Side-chain swaps in a minibinder for Cas2

The target is the bacterial CRISPR-associated endoribonuclease Cas2.

Target sequence: MGKLFVVVSYDVSDDRKRRKLAKFLLDYGKRVQKSVFEVVASRKSVEKMKRRARKFIDEETDSIRYYTLCGRCVVAVEHYGAGPPPEEEEDLIVV

Starting binder: SVEEELEEAFDLWVAASNKLEAMESERDAREVRELAERGKRILERLLEKYPGEPGVRDFANFLIRLIEEVLRKLEEAEAAS

Predicted starting complex, target first:
Amino acid sequence: MGKLFVVVSYDVSDDRKRRKLAKFLLDYGKRVQKSVFEVVASRKSVEKMKRRARKFIDEETDSIRYYTLCGRCVVAVEHYGAGPPPEEEEDLIVV
Amino acid sequence: SVEEELEEAFDLWVAASNKLEAMESERDAREVRELAERGKRILERLLEKYPGEPGVRDFANFLIRLIEEVLRKLEEAEAAS
């Protein structure tokens, strides 16, 4: 199995929870910005990361979003928590 | 490929961000702007070319917001000098 290229973006209100999430994500990838990580890992490792990351956030106030670049799908977007959901496929009918 | 162009734009944003943080000269400022604007142009073209791809739209808009923040901070730094 090949490796995935995943961008992780999070918005966590509580400073302590935010620091713990960042420390957790360092086990999987590198921090490229305050709340943005780059992860290059196996699908199994990425899925484990996503599952475990949920416990660092409050679903009502915080969010975490994953952008996966993969050869079959152009970009898979996964969102957990508060805020706007990922964009949905739209009809191409012009306004 | 679309994936390669998105990764390039991501890398350009990272490079622009890092250069901004280490900025010491007007040459550095020009490089920051050049990297950021090149990344933004890639993303805007992808948004025009792939309007029916929600993943592309979501990620491109995410990166554009980050790039615009870099450009805003650059303007603030230039105004303060």

All structures and outcomes here are computed predictions, with no experiment to confirm them.

Q: What happens when the starting binder, our first template, takes the swaps E7N, P54R and F62R?

A: The variant is far less likely to bind, by the model, and has no reliable placement. In the template, binder Glu7 rests on target Phe5, Pro54 on target Glu87 to Glu89, and Phe62 on target Ser9 and Tyr67. Arginine may be a poor substitute for either ring, but no swap can be blamed individually.

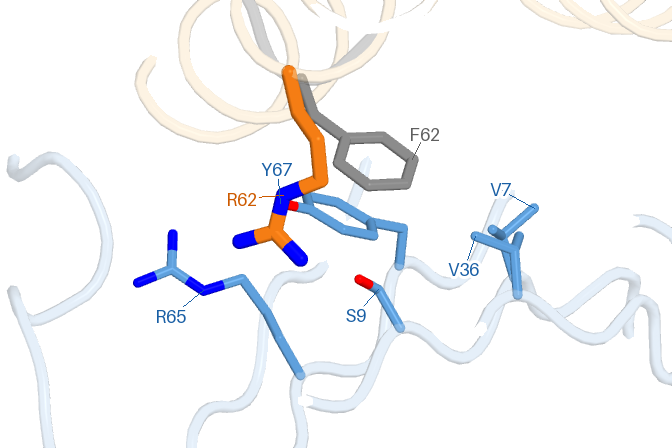
F62R laid onto the template's pose near target Ser9, Arg65 and Tyr67, with the old side chain gray, the new one orange and target residues blue. Here and below, any dashes link polar atoms that lie close in one sampled model; the text counts only contacts that most of the models share.

Q: How does F10E, in the binder's first helix, fare alone?

A: It is predicted to be severely damaging. Binder Phe10 nestles among target Phe5, Val7, Val32 and Glu38, and with glutamate there, no convincing complex forms. The swap probably buries a charge in a greasy patch, beside another acid.

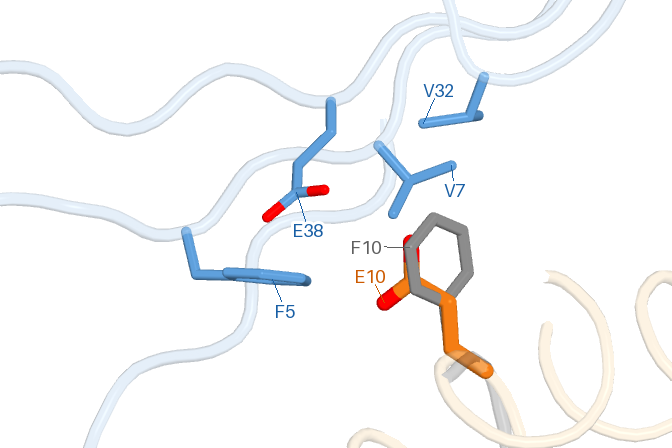
F10E laid onto the template's pose among target Phe5, Val7, Val32 and Glu38.

Q: What about F62V, in the third helix?

A: By the model, binding becomes far less likely, and the binder's position is uncertain. Valine is still hydrophobic, but presumably cannot replace the broad ring lying against target Ser9 and Tyr67. The starting design remains the template.

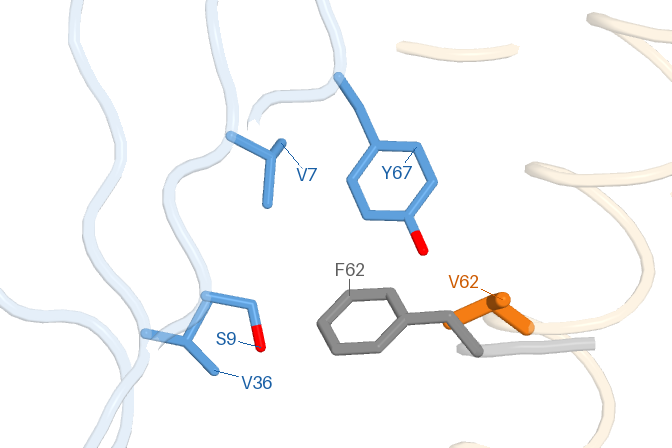
F62V with target Val7, Ser9, Val36 and Tyr67.

Q: What does D11H do in the first helix?

A: The swap is predicted to be advantageous and enters the template. Binder Asp11 has no lasting contact, whereas histidine leans on target Phe5 and hydrogen bonds to target Glu38. A ring that can donate a hydrogen bond plausibly suits these aromatic and acidic neighbours better than an acid does.

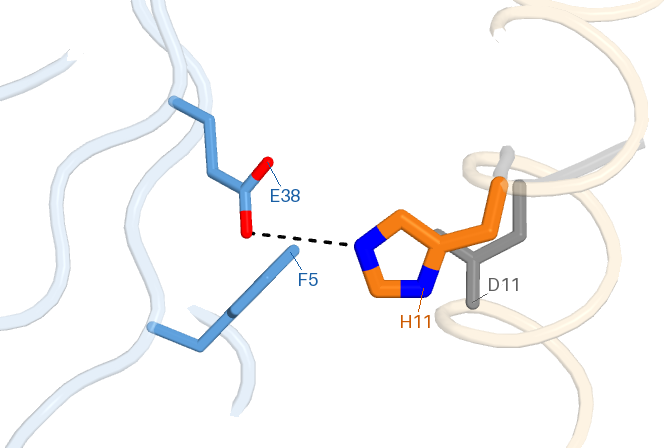
D11H with target Phe5 and Glu38.

Q: How do E7V, W13F and N18K, all in the first helix, work together?

A: They are predicted to be tolerated, with no real gain, so the template stays. Binder Val7 keeps the contact with target Phe5, and binder Lys18, like the asparagine, has no steady partner. The smaller ring at 13 retains target Gln33 but loses Val32 and Val36. Binder Phe62 picks up target Val7 and Val36, which may compensate.

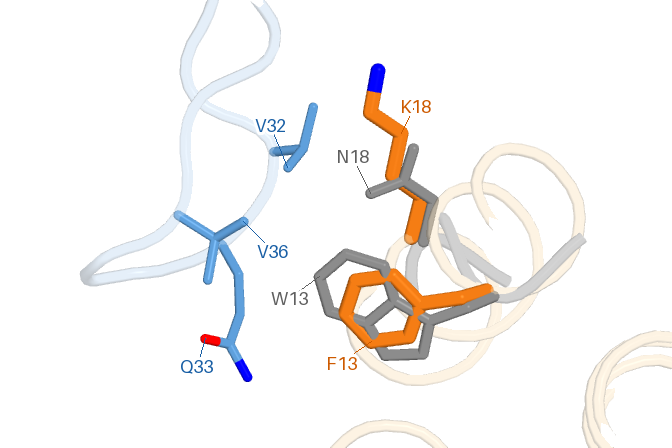
W13F and N18K with target Val32, Gln33 and Val36.

Q: What follows from H11V, V56E and D58R?

A: This variant is much less likely to bind, by the model, and is dropped. Valine at 11 forfeits the histidine's contacts, and glutamate at 56 only grazes target Val74, where valine packed. Binder Asp58 had a salt bridge to target Arg65; arginine puts a like charge there instead, although it pairs with target Glu88. Lost packing and repulsion could both contribute.

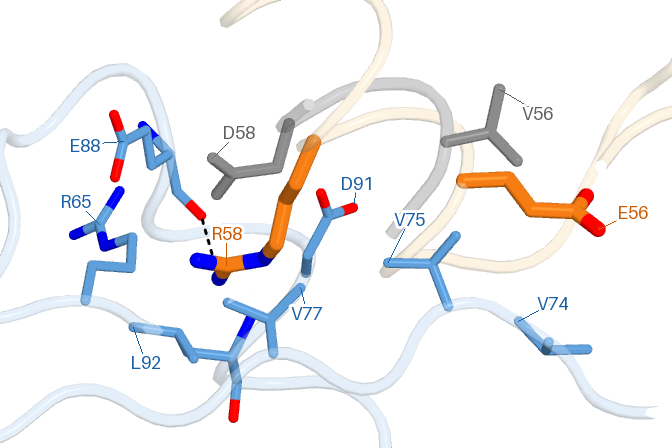
D58R and V56E with target Arg65, Val74, Val75 and Glu88.

Q: And F10R combined with R57F?

A: The pair is predicted to be highly damaging, leaving no dependable pose. Phenylalanine at 57 cannot keep the salt bridge to target Glu87, while arginine at 10 brings charge to the patch around target Phe5 and Val7. That echoes F10E, though the two swaps cannot be separated here.

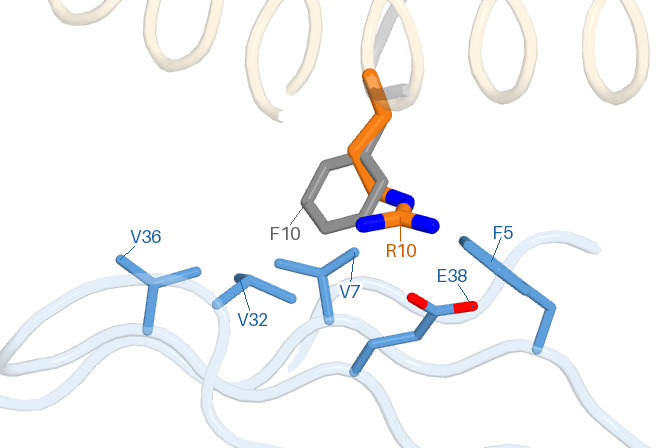
F10R laid onto the template's pose among target Phe5, Val7, Val32 and Glu38.

Q: What is the effect of W13V, G55I and F59I?

A: Binding is far less likely, by the model. Binder Val13 hardly reaches target Gln33. Isoleucine at 59 keeps target Tyr67 and Leu69 and adds Val77, but loses the ring's contacts with Val7 and Val75. Binder Ile55 adds bulk against target Val75 and Asp91. The binder shifts and its His11 loses the hydrogen bond, suggesting that these hydrophobic shapes fit poorly together.

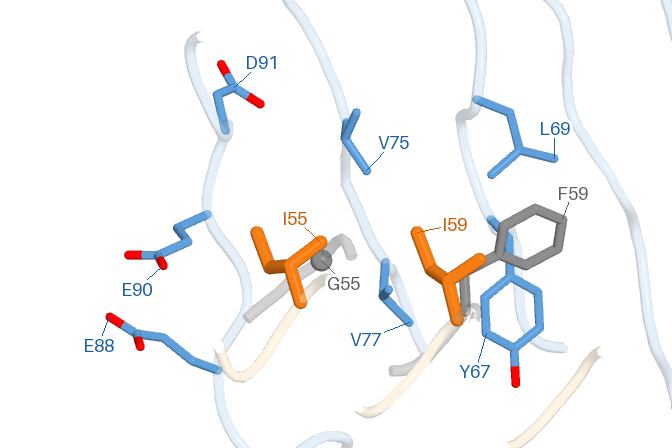
F59I and G55I with target Tyr67, Leu69, Val75, Val77 and Asp91.

Q: What does W13E do by itself?

A: It is predicted to be tolerated, and the template is unchanged. Tryptophan's packing on target Val32, Gln33 and Val36 gives way to a hydrogen bond with Gln33. Binder Phe62 gains target Val36, while binder His11 loses its bond to target Glu38. Position 13 accepts an acid, perhaps because it is more exposed than position 10.

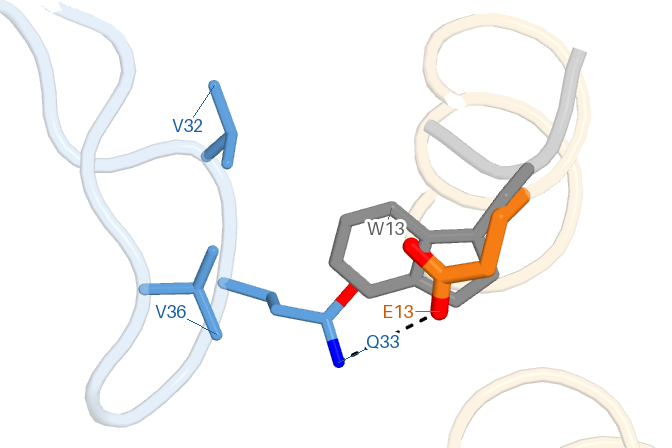
W13E with target Val32, Gln33 and Val36.

Q: How does the third helix take D58N?

A: The variant is about as likely to bind, by the model, and is not kept. Binder Asp58 forms a salt bridge with target Arg65 and hydrogen bonds with target Tyr67 and the Glu87 backbone, whereas asparagine merely brushes Tyr67. Those polar links may earn little more than the cost of shedding water.

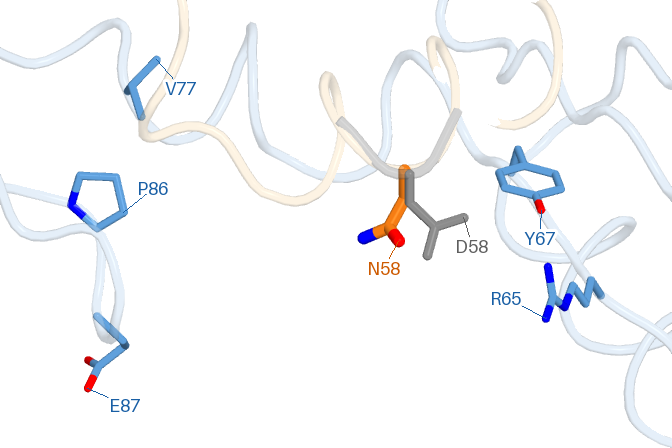
D58N with target Arg65, Tyr67, Val77 and Glu87.

Q: What comes of V56I?

A: The prediction is essentially unchanged, so valine stays. Both side chains sit against Val74 in a target loop, and isoleucine's extra carbon finds no new partner.

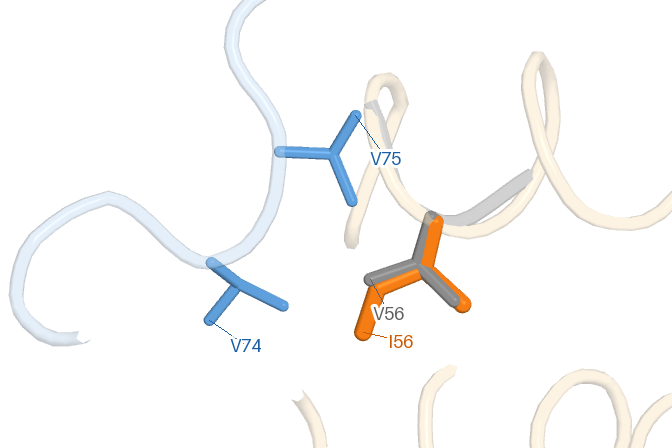
V56I with target Val74 and Val75.

Q: What about W13F on its own?

A: This swap is predicted to be tolerated, without earning a place in the template. Of tryptophan's partners, phenylalanine keeps only target Gln33. Binder His11 slips off target Phe5, while binder Phe62 again reaches target Val36. The large indole ring appears dispensable.

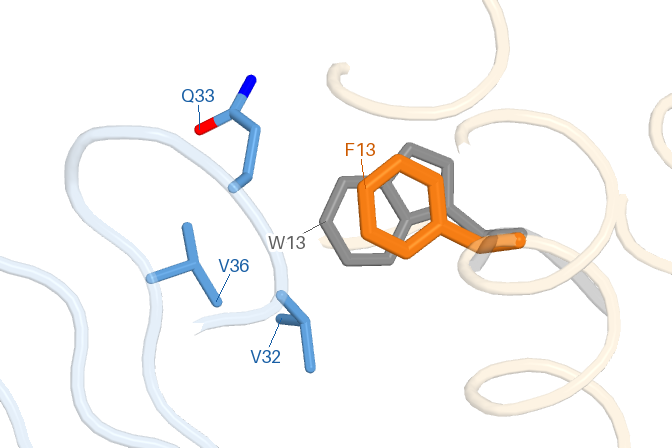
W13F with target Val32, Gln33 and Val36.

Q: How do E7I and D58S fare as a pair?

A: By the model, the variant is more likely to bind, and it becomes the template. Binder Ile7 touches target Leu69 as well as Phe5, a plausible match for a hydrophobic surface. Binder Ser58 gives up the aspartate's polar links, and binder Pro54 leaves the target's acidic tail. Meanwhile binder Arg57 pairs with target Asp91, and the binder's Arg65 approaches the target's Arg65. The added packing may explain the gain, but neither swap is tested alone.

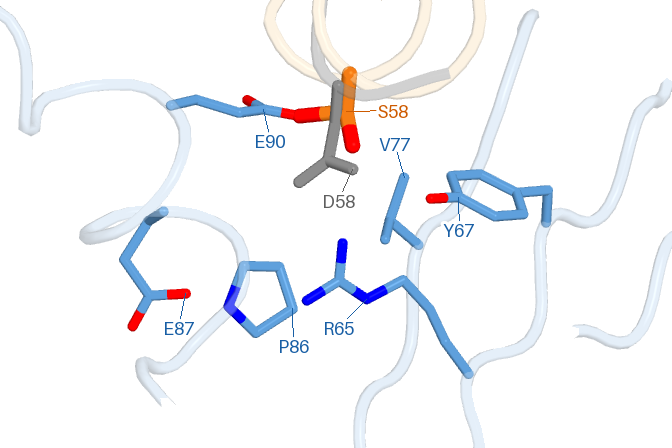
D58S with target Arg65, Tyr67, Val77 and Glu87.

Q: What happens with V2M, F10E and F59I?

A: The combination is predicted to be very damaging, and the binder cannot be placed with confidence. It replaces the valine touching target Val74 and removes both rings that meet target Val7. F10E, so costly alone in the starting design, could be enough to explain this.

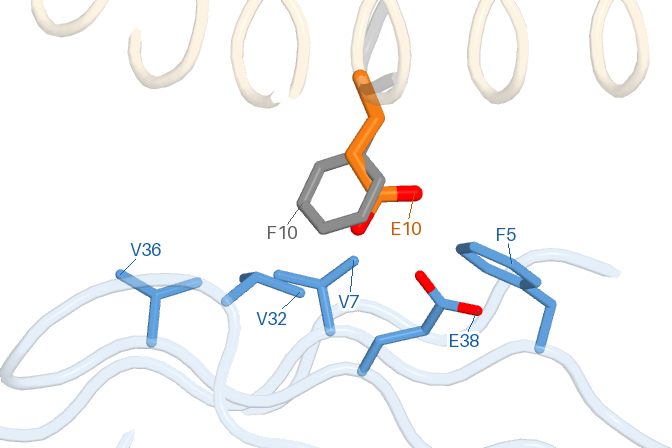
F10E laid onto the template's pose among target Phe5, Val7, Val32, Val36 and Glu38.

Q: Where does W13I leave the design?

A: It is about equally likely to bind, by the model, so the template holds. Tryptophan here rests on target Gln33 and Val36, while isoleucine only skims Gln33. Some first-helix packing is lost, including binder Leu6 on target Leu69, but binder Phe62 once more takes up target Val36.

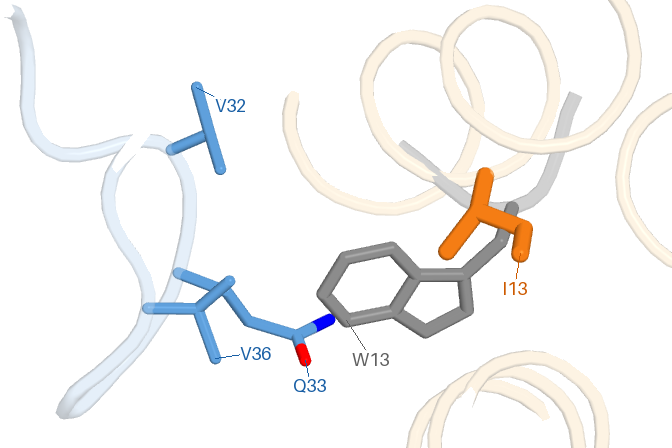
W13I with target Val32, Gln33 and Val36.

Q: What do V2A, W13E and S17Y do to the first helix?

A: Together they are predicted to be advantageous, and all enter the template. Binder Ala2 and Glu13 barely reach target Val74 and Gln33 respectively, and binder His11 loses its packing on target Phe5. Tyrosine at 17, however, lies against target Gln33, where serine had no stable contact. Its longer reach may help, although the credit belongs to the set.

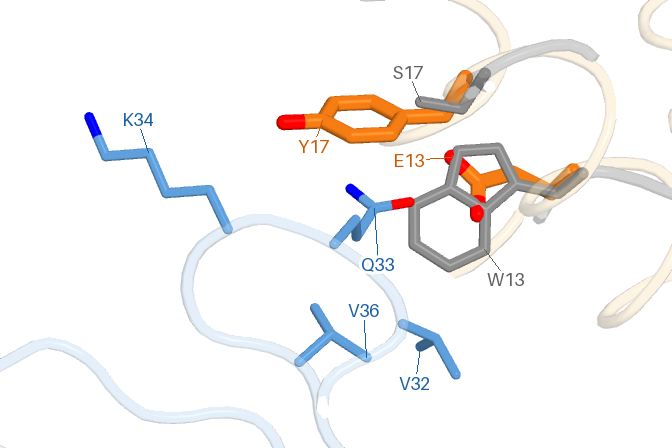
W13E and S17Y with target Val32, Gln33, Lys34 and Val36.

Q: How about Y17K with N61H?

A: The model makes this variant less likely to bind, and it is set aside. Lysine at 17 loses most of tyrosine's contact with target Gln33. In the third helix, binder His61 gains packing and a hydrogen bond with target Asp91, where asparagine had no regular partner. The loss at Gln33 may outweigh that gain, or histidine may carry its own cost.

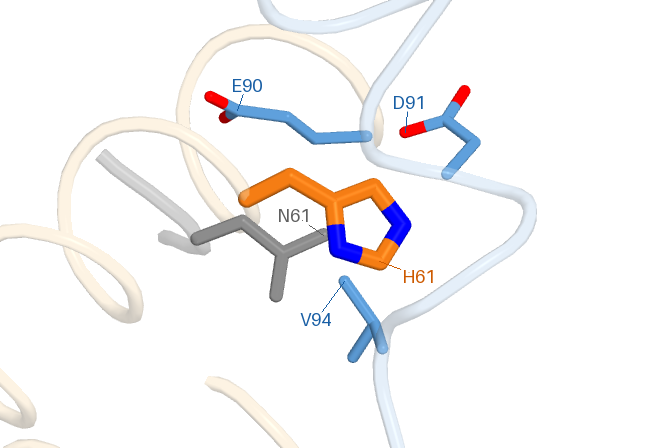
N61H with target Glu90, Asp91 and Val94.

Q: What results from L6F, Y17M and R65N?

A: These swaps are predicted to be tolerated and are not carried forward. Binder Phe6 extends leucine's contact with target Leu69 to Val74 and Val75, methionine keeps the packing on target Gln33, and asparagine removes the like charge near target Arg65. The contacts look favorable and do not explain the lack of improvement.

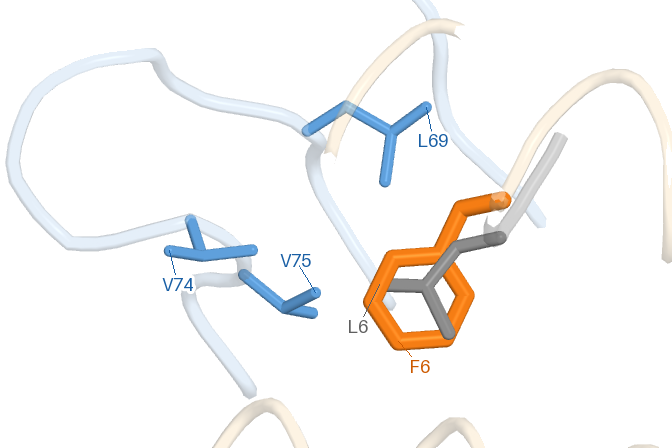
L6F with target Leu69, Val74 and Val75.

The best design overall carries V2A, E7I, D11H, W13E, S17Y and D58S, and by the model it is far more likely to bind than the start.

Final binder: SAEEELIEAFHLEVAAYNKLEAMESERDAREVRELAERGKRILERLLEKYPGEPGVRSFANFLIRLIEEVLRKLEEAEAAS

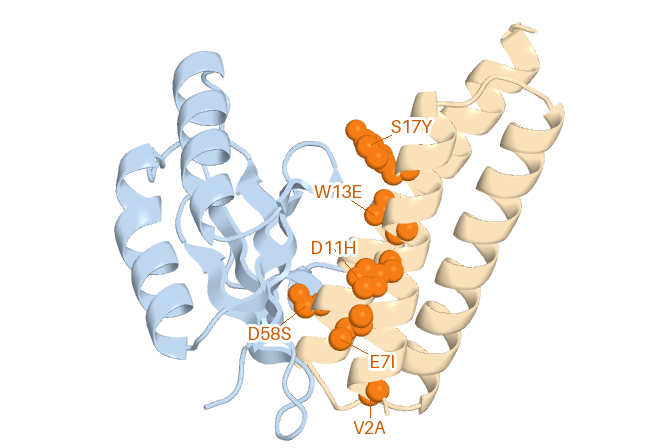
The final complex, with the target pale blue, the binder pale orange and side chains that differ from the start as orange spheres.

Against Cas2, the predictions favor aromatic rings laid across the target's largely hydrophobic strands. Binder Phe10 covers target Phe5, Val7 and Val32, and binder Phe62 meets target Ser9 and Tyr67; single swaps support both. Binder Phe59, on target Val7, Tyr67, Leu69 and Val75, also looks central, though it is only changed alongside other positions.

Around this core, the predictions favor histidine at 11 beside target Glu38 and accept valine or isoleucine at 56 against target Val74. More tentatively, they favor isoleucine at 7 on target Phe5 and a large uncharged side chain at 17 on target Gln33. Binder position 13 accepts varied chemistry, and position 58 can be small and neutral, without its salt bridge. The changes to avoid are charge at 10, losing the ring at 62 and, less certainly, an acid at 56 or arginine at 58.